The starting design is a helical minibinder of 91 residues that lays its first and third helices against its target, a helix-turn-helix protein from Bacillota. Every structure and binding effect described here is computed, not measured.

Target sequence: MSFKKVNEKLEINKRLKNDTELKKAYDEAQREYEIVKQLVKMRNEMGLSQSDVAKKSGLTQQMVSRIETVDNSPTLKNFIKYIDSVGLEIKIVKKTEGMEYSKV

Starting design: SEELAEIKAAMEENAEEMREILEEMLEYLPEEEYQEYRKEVEDAEAAFAAIGDDPDDLIALIKELFVLVYKLMDALSDKQVERKRAEGENQ

Predicted structure:
């Protein structure tokens, strides 16, 4: 009986840890997805195809497509070339920690 | 768990987004191309309806859904850009 109860407790803790890892993995994927979605939207607003971005950035069409794909890790250099070609810039800001809940 | 329910709710929102993009694609894509994308969306919806609670399966599926949304958005965007260019050339 004690071995069985210990194993059940271990399985419960394992499932709780897996749920936390699932949430973390999802949040990371969601963040990438939102960035990629904004890139495609901005490119569309500029009237640019992937081929146009490749020409303007000096990247291959394959690299442009990969930058716009979730779960891909472009080099910082290539990402900057992409961003410049679509008329965007990157700003580095501190997180606004503890932004209070709006009361309005 | 609350985390699983939250993730599944977000997956439903992504599925709704795919359907919204498909509806807009009707205006821009040839029928044959539209039907191919529609079938991919239907297959993804079936996979979502059949998915259990295995964390590895859920992560794999959500990544596939994000890739599919990108594929639809890119195809639609290319057609929209082509139309804008054709209109600009007529001005």
């Amino acid at each position: 009986m004690s071995f069985k109860k210990v194993n059940e407790k271990l399985e419960i803790n394992k499932r709780l840890k897996n749920d936390t890892e699932l949430k973390k993995a999802y949040d990371e994927a969601q963040r990438e997805y939102e960035i990629v979605k904004q890139l495609v939207k901005m490119r569309n607003e500029m009237g640019l195809s992937q081929s146009d971005v490749a020409k303007k950035s000096g990247l291959t069409q394959q690299m442009v497509s990969r930058i716009e794909t979730v779960d891909n890790s472009p080099t910082l250099k290539n990402f900057i070339k992409y961003i410049d070609s679509v008329g965007l810039e990157i700003k580095i800001v501190k997180k606004t920690e503890g932004m209070e809940y709006s009361k309005v | 768990s609350e985390e699983l329910a939250e993730i599944k709710a977000a997956m439903e929102e992504n599925a709704e987004e795919m359907r919204e993009i498909l509806e807009e694609m009707l205006e821009y894509l040839p029928e044959e191309e539209y039907q191919e994308y529609r079938k991919e969306v239907e297959d993804a919806e079936a996979a979502f309806a059949a998915i259990g609670d295995d964390p590895d399966d859920l992560i794999a599926l959500i990544k596939e859904l994000f890739v599919l949304v990108y594929k639809l958005m890119d195809a639609l965007s290319d057609k929209q850009v082509e139309r804008k260019r054709a209109e600009g050339e007529n001005q």

The binder's first helix runs along the target from Asp19 to Lys37, while its third helix reaches from target Leu22, past Tyr33 and Val40, to a polar patch around Arg43 and Asn44. Each trial edits the working design, the best variant so far, and is compared with it.

Trial 1 makes Met73Asp in the third helix, where methionine rests against target Lys37 and Val40. Predicted affinity is lower. No reliable pose emerges, but burying a charge beside valine is probably costly.

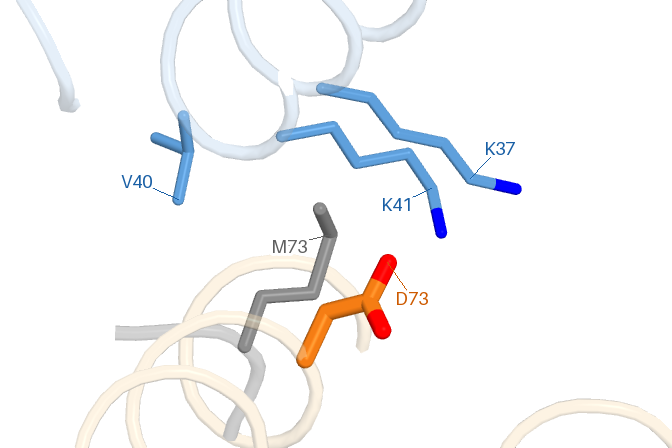
Met73Asp beside target Lys37, Val40 and Lys41, with the old side chain gray, the new one orange and target residues blue. These views use one predicted model apiece and draw its polar contacts as dashes; the text follows the consensus of the predictions, so the two can differ.

In trial 2, Glu17Trp replaces a first-helix glutamate that hydrogen-bonds to target Tyr33 and forms a salt bridge with Lys37. The variant is predicted to bind more weakly. Its placement is uncertain, though the lost charge pairing is a plausible cause.

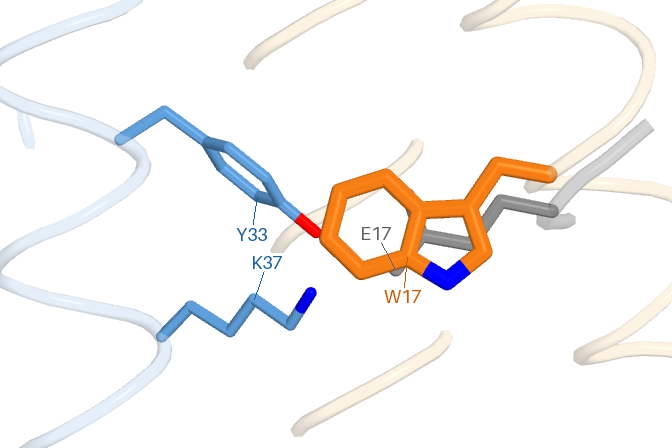
Glu17Trp with target Tyr33 and Lys37.

Trial 3, Gln80Met, alters a third-helix residue that hydrogen-bonds to target Asn44. Predicted affinity falls. The complex cannot be modelled with confidence, but methionine lacks the amide that made this bond, which may matter.

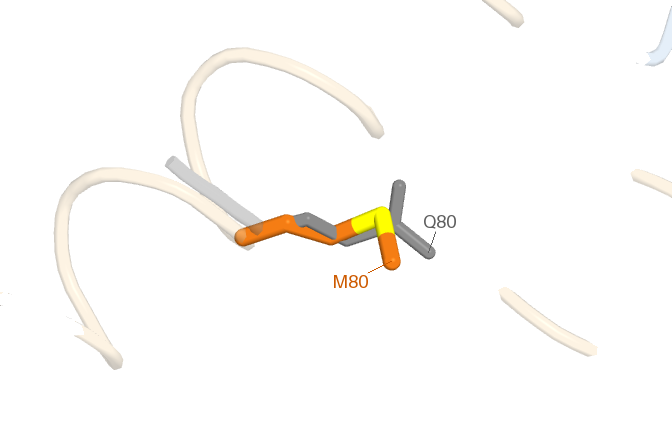
Gln80Met, with the old binder overlaid on the new pose and no target residue near enough to draw.

Trial 4 returns to the glutamate that engages target Tyr33 and Lys37, with Glu17Ile. Weaker binding is predicted, without a dependable pose. Since both hydrophobic replacements lose ground, the position appears to benefit from its negative charge.

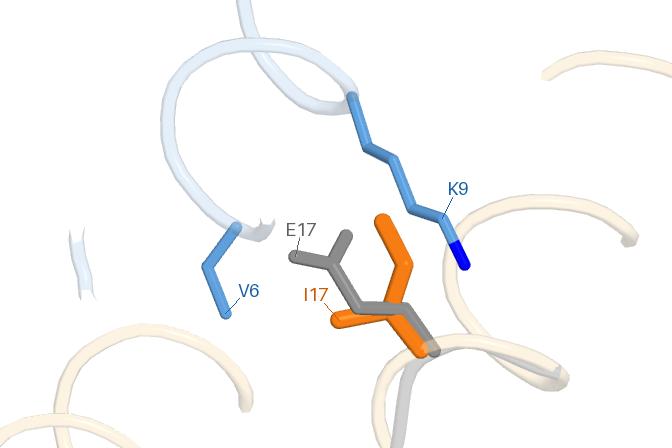
Glu17Ile with target Val6 and Lys9, the old binder overlaid on the new pose.

In trial 5, Ile7Trp changes a first-helix side chain nestled against target Leu22 and Tyr26. This lowers predicted affinity. The new contacts are unresolved, although the indole may be too large for the space.

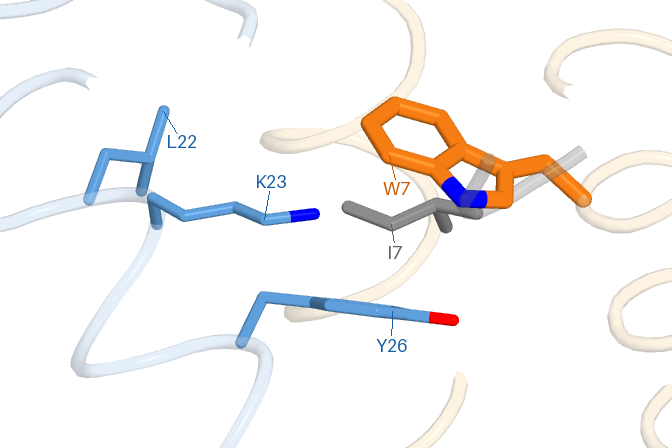
Ile7Trp with target Leu22, Lys23 and Tyr26.

Trial 6 tries Ile7Arg at the same contact with target Leu22 and Tyr26. It is predicted to bind more weakly, and its pose is also unsettled. Together, the two edits suggest that this spot suits a compact, nonpolar side chain.

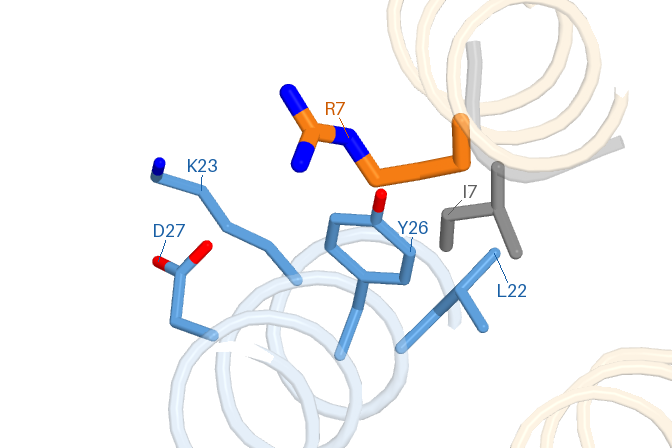
Ile7Arg with target Leu22, Lys23, Tyr26 and Asp27.

Trial 7, still on the starting design, makes Glu3Ile. This first-helix glutamate touches target Lys23 and lies close to the similarly charged Asp19. The variant is predicted to bind far more tightly and becomes the working design. Ile3 fits against target Asp19, Leu22, Lys23 and Tyr26, so the edit probably both relieves repulsion and extends the hydrophobic patch around binder Ile7. Among other shifts, binder Glu6 now meets target Tyr26 and approaches Asp27, while binder Leu58 leaves target Leu22.

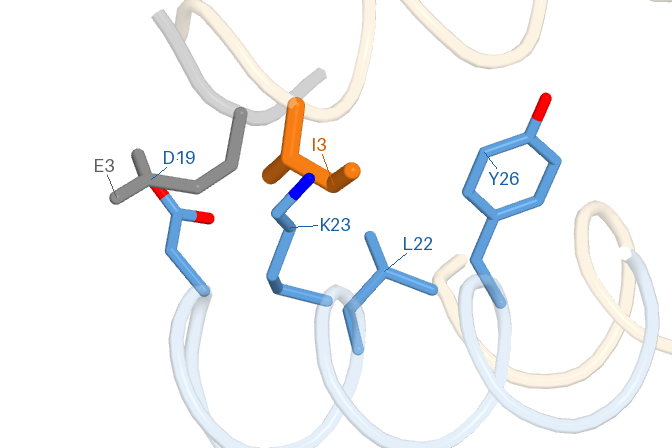
Glu3Ile with target Asp19, Leu22, Lys23 and Tyr26.

In trial 8, Glu6Ile replaces that nearby glutamate, which pairs with target Lys23, leans on Tyr26 and sits near the negative Asp27. Predicted affinity is essentially unchanged, and the edit is not kept. Ile6 retains the tyrosine contact, and losing an attraction along with a repulsion may roughly cancel out.

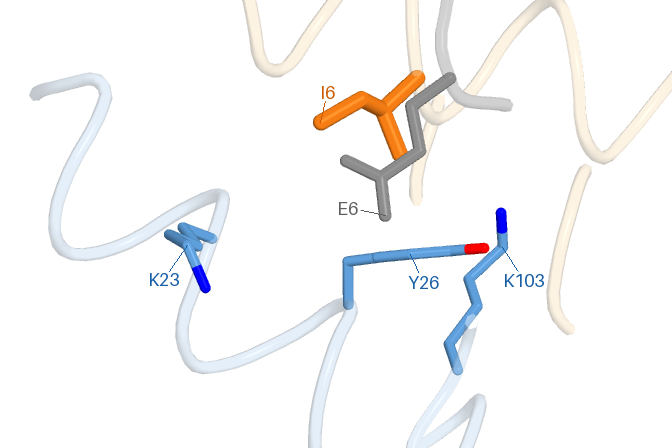
Glu6Ile with target Lys23, Tyr26 and Lys103.

Trial 9 makes Asp54Trp in a binder loop, at a position with no consistent target contact. The result is lower predicted affinity. Tryptophan finds no lasting partner either. Contacts shift elsewhere, with binder Pro55 losing target Leu22 and binder Met73 losing target Val40, but they offer no clear explanation.

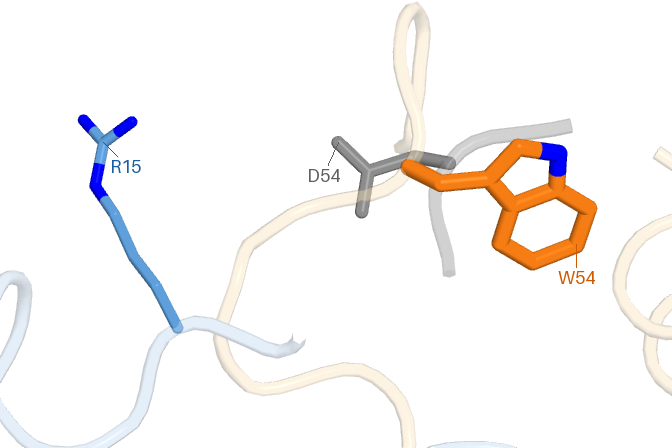
Asp54Trp with target Arg15.

Trial 10, Asp56Met, changes a residue early in the third helix that hydrogen-bonds to the backbone of target Leu16. Binding is predicted to weaken. Met56 has no stable hold on the target, and binder Glu6 loses its salt bridge to target Lys23. The aspartate may help anchor this end of the helix.

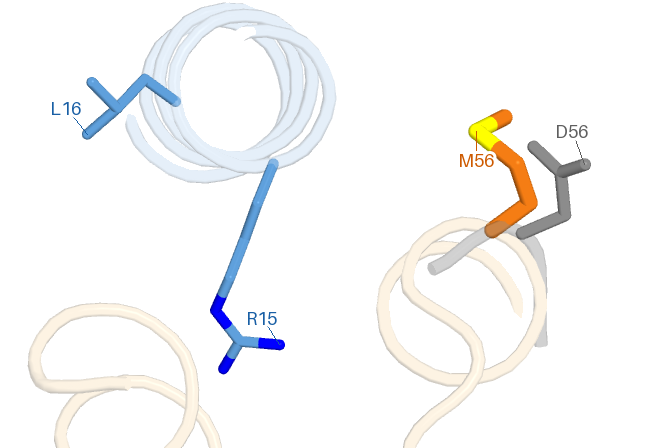
Asp56Met with target Arg15 and Leu16.

In trial 11, Pro55Met replaces the proline at the start of the third helix, which contacts target Leu16 and Leu22. Predicted affinity drops. Met55 keeps target Leu22 but trades Leu16 for Asn18, and binder Ile3 no longer reaches target Leu22. The longer, flexible side chain may disturb a cluster that proline fits well.

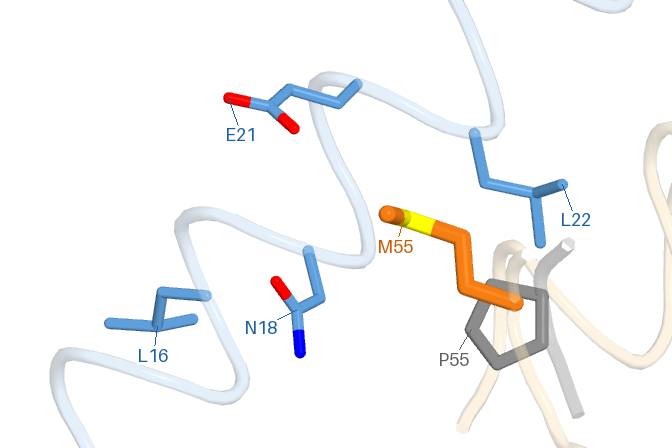
Pro55Met with target Leu16, Asn18, Glu21 and Leu22.

Trial 12 makes Val67Leu where the third helix touches target Thr69. The variant is predicted to bind about as tightly as the working design, so valine stays. Leu67 meets target Val70 instead, apparently an even exchange along the same loop.

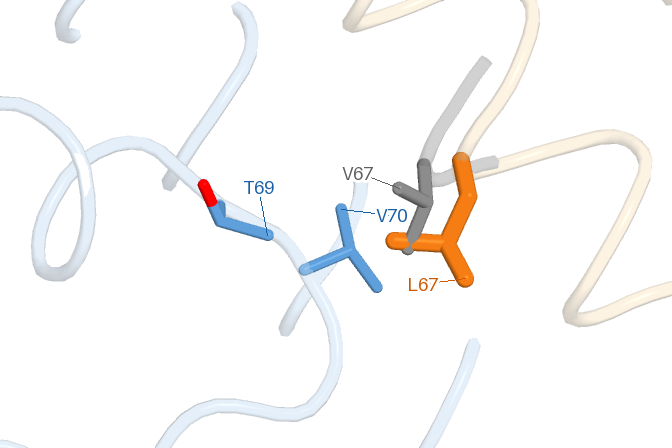
Val67Leu with target Thr69 and Val70.

Trial 13, Met73Arg, revisits the methionine lying against target Lys37 and Val40. Predicted affinity is lower. Arg73 puts a positive charge near target Lys37, whose salt bridge with binder Glu17 disappears. Repulsion may contribute, but because aspartate also did worse here, lost nonpolar packing is the likelier common cause.

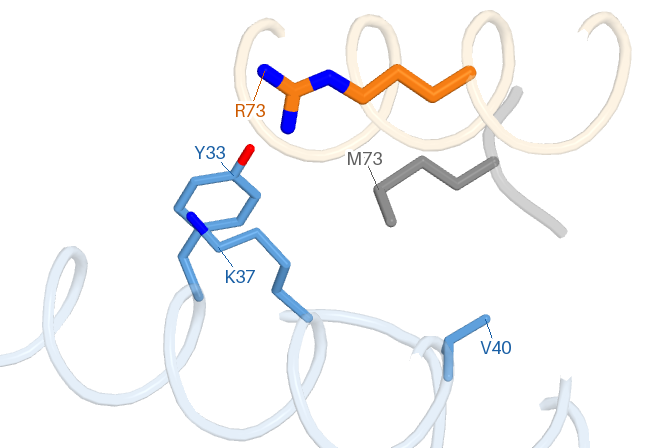
Met73Arg with target Tyr33, Lys37 and Val40.

In trial 14, Glu6Asp shortens the side chain that bridges to target Lys23, contacts Tyr26 and lies near Asp27. This variant is predicted to bind more weakly. Asp6 only grazes the tyrosine and makes no salt bridge. Given that isoleucine was tolerated, covering target Tyr26 seems to matter more than carrying a negative charge.

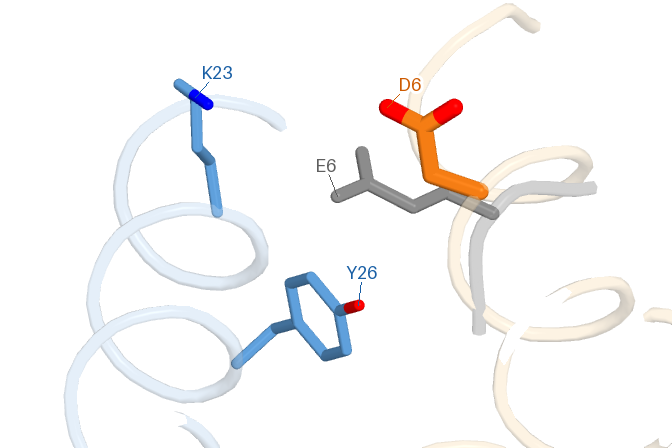
Glu6Asp with target Lys23 and Tyr26.

Trial 15 makes Ser1Phe at the binder's amino terminus, where serine hydrogen-bonds to target Asp19. Predicted affinity declines. Phe1 lies against target Arg15 instead, a contact that presumably does not repay the lost bond.

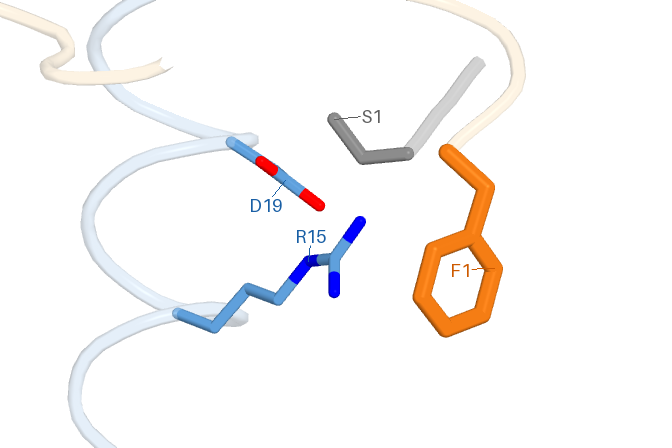
Ser1Phe with target Arg15 and Asp19.

Trial 16, Lys84Arg, changes a lysine late in the third helix that has no persistent target contact in the working design. Predicted affinity is higher, and the edit is carried forward. Arg84 hydrogen-bonds to both the backbone and the side chain of target Asn44, probably because its guanidinium group can donate bonds in several directions. The gain comes despite a lost salt bridge between binder Lys63 and target Asp71.

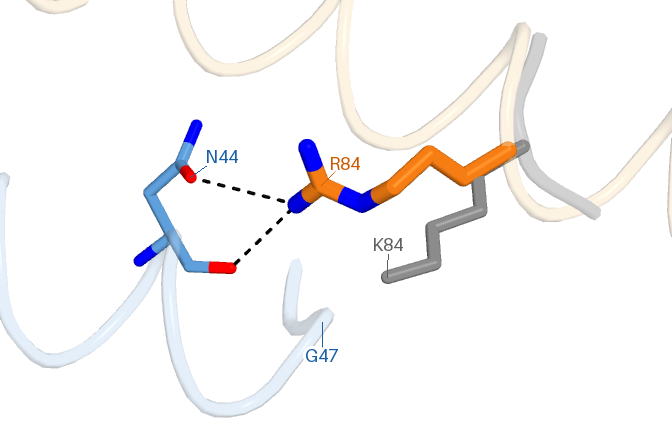
Lys84Arg with target Asn44 and Gly47.

In trial 17, Tyr70Leu replaces a tyrosine midway along the third helix that contacts target Val36, Val40 and Glu68 and hydrogen-bonds to Gln50. The variant is predicted to bind much more tightly, and the edit is kept. Leu70 settles among target Tyr33, Val36, Lys37 and Thr69. Farther off, binder Asp56 gains a salt bridge to target Arg15, while binder Glu17 and Ser77 lose hydrogen bonds to target Tyr33 and Asn44, respectively. The smaller side chain may let the whole helix seat better.

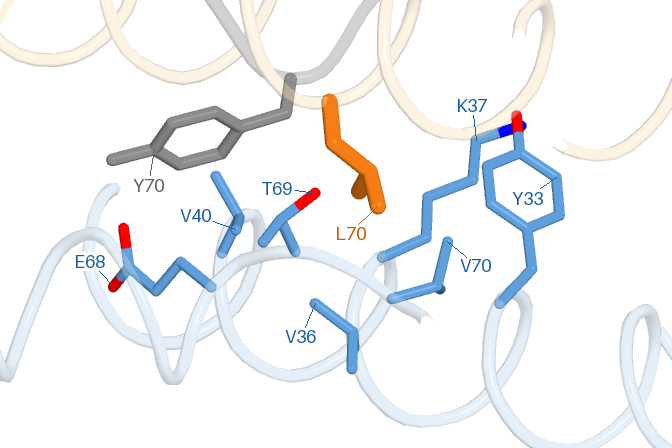
Tyr70Leu with target Tyr33, Val36, Lys37, Val40, Glu68, Thr69 and Val70.

The best design of the series combines Glu3Ile, Tyr70Leu and Lys84Arg. Its predicted affinity is far higher than that of the starting design, and its interface is modelled with confidence.

Final design: SEILAEIKAAMEENAEEMREILEEMLEYLPEEEYQEYRKEVEDAEAAFAAIGDDPDDLIALIKELFVLVLKLMDALSDKQVERRRAEGENQ

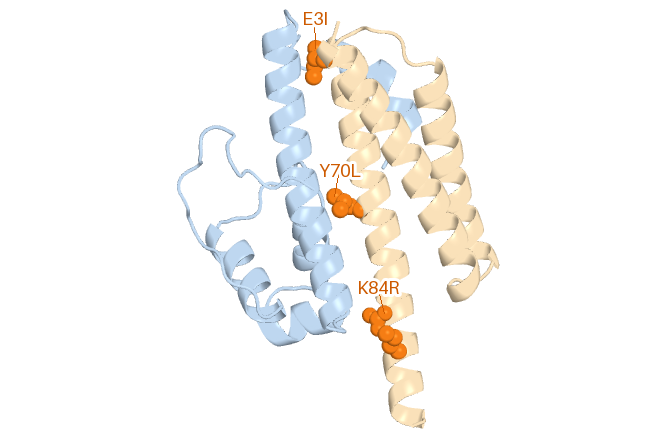
The final complex, with the target pale blue, the binder pale orange and the side chains that differ from the start as orange spheres.

Against this target, the predictions favor a nonpolar strip of moderately sized side chains bordered by matched polar groups. Binder Ile3 and Ile7 cover target Leu22 and Tyr26, with binder Pro55 alongside, and position 6 does best with a side chain that lies well against that tyrosine. Binder Leu70 and Met73 supply aliphatic packing on the target helix from Tyr33 to Lys41. Binder Ile59 and Phe66 fill out the strip, and binder Asp74 and Asp78 pair with target Arg43, although no trial tests these positions.

Around the strip, the predictions favor serine at binder position 1 for target Asp19, glutamate at 17 for target Lys37, aspartate at 56 for target Arg15 and Leu16, and glutamine at 80 with arginine at 84 for target Asn44. They disfavor an acid at position 3, either charge at 73, bulky residues such as tryptophan or arginine at 7, tyrosine at 70 and tryptophan at 54, and hydrophobic replacements for the polar contacts at 1, 17, 56 and 80.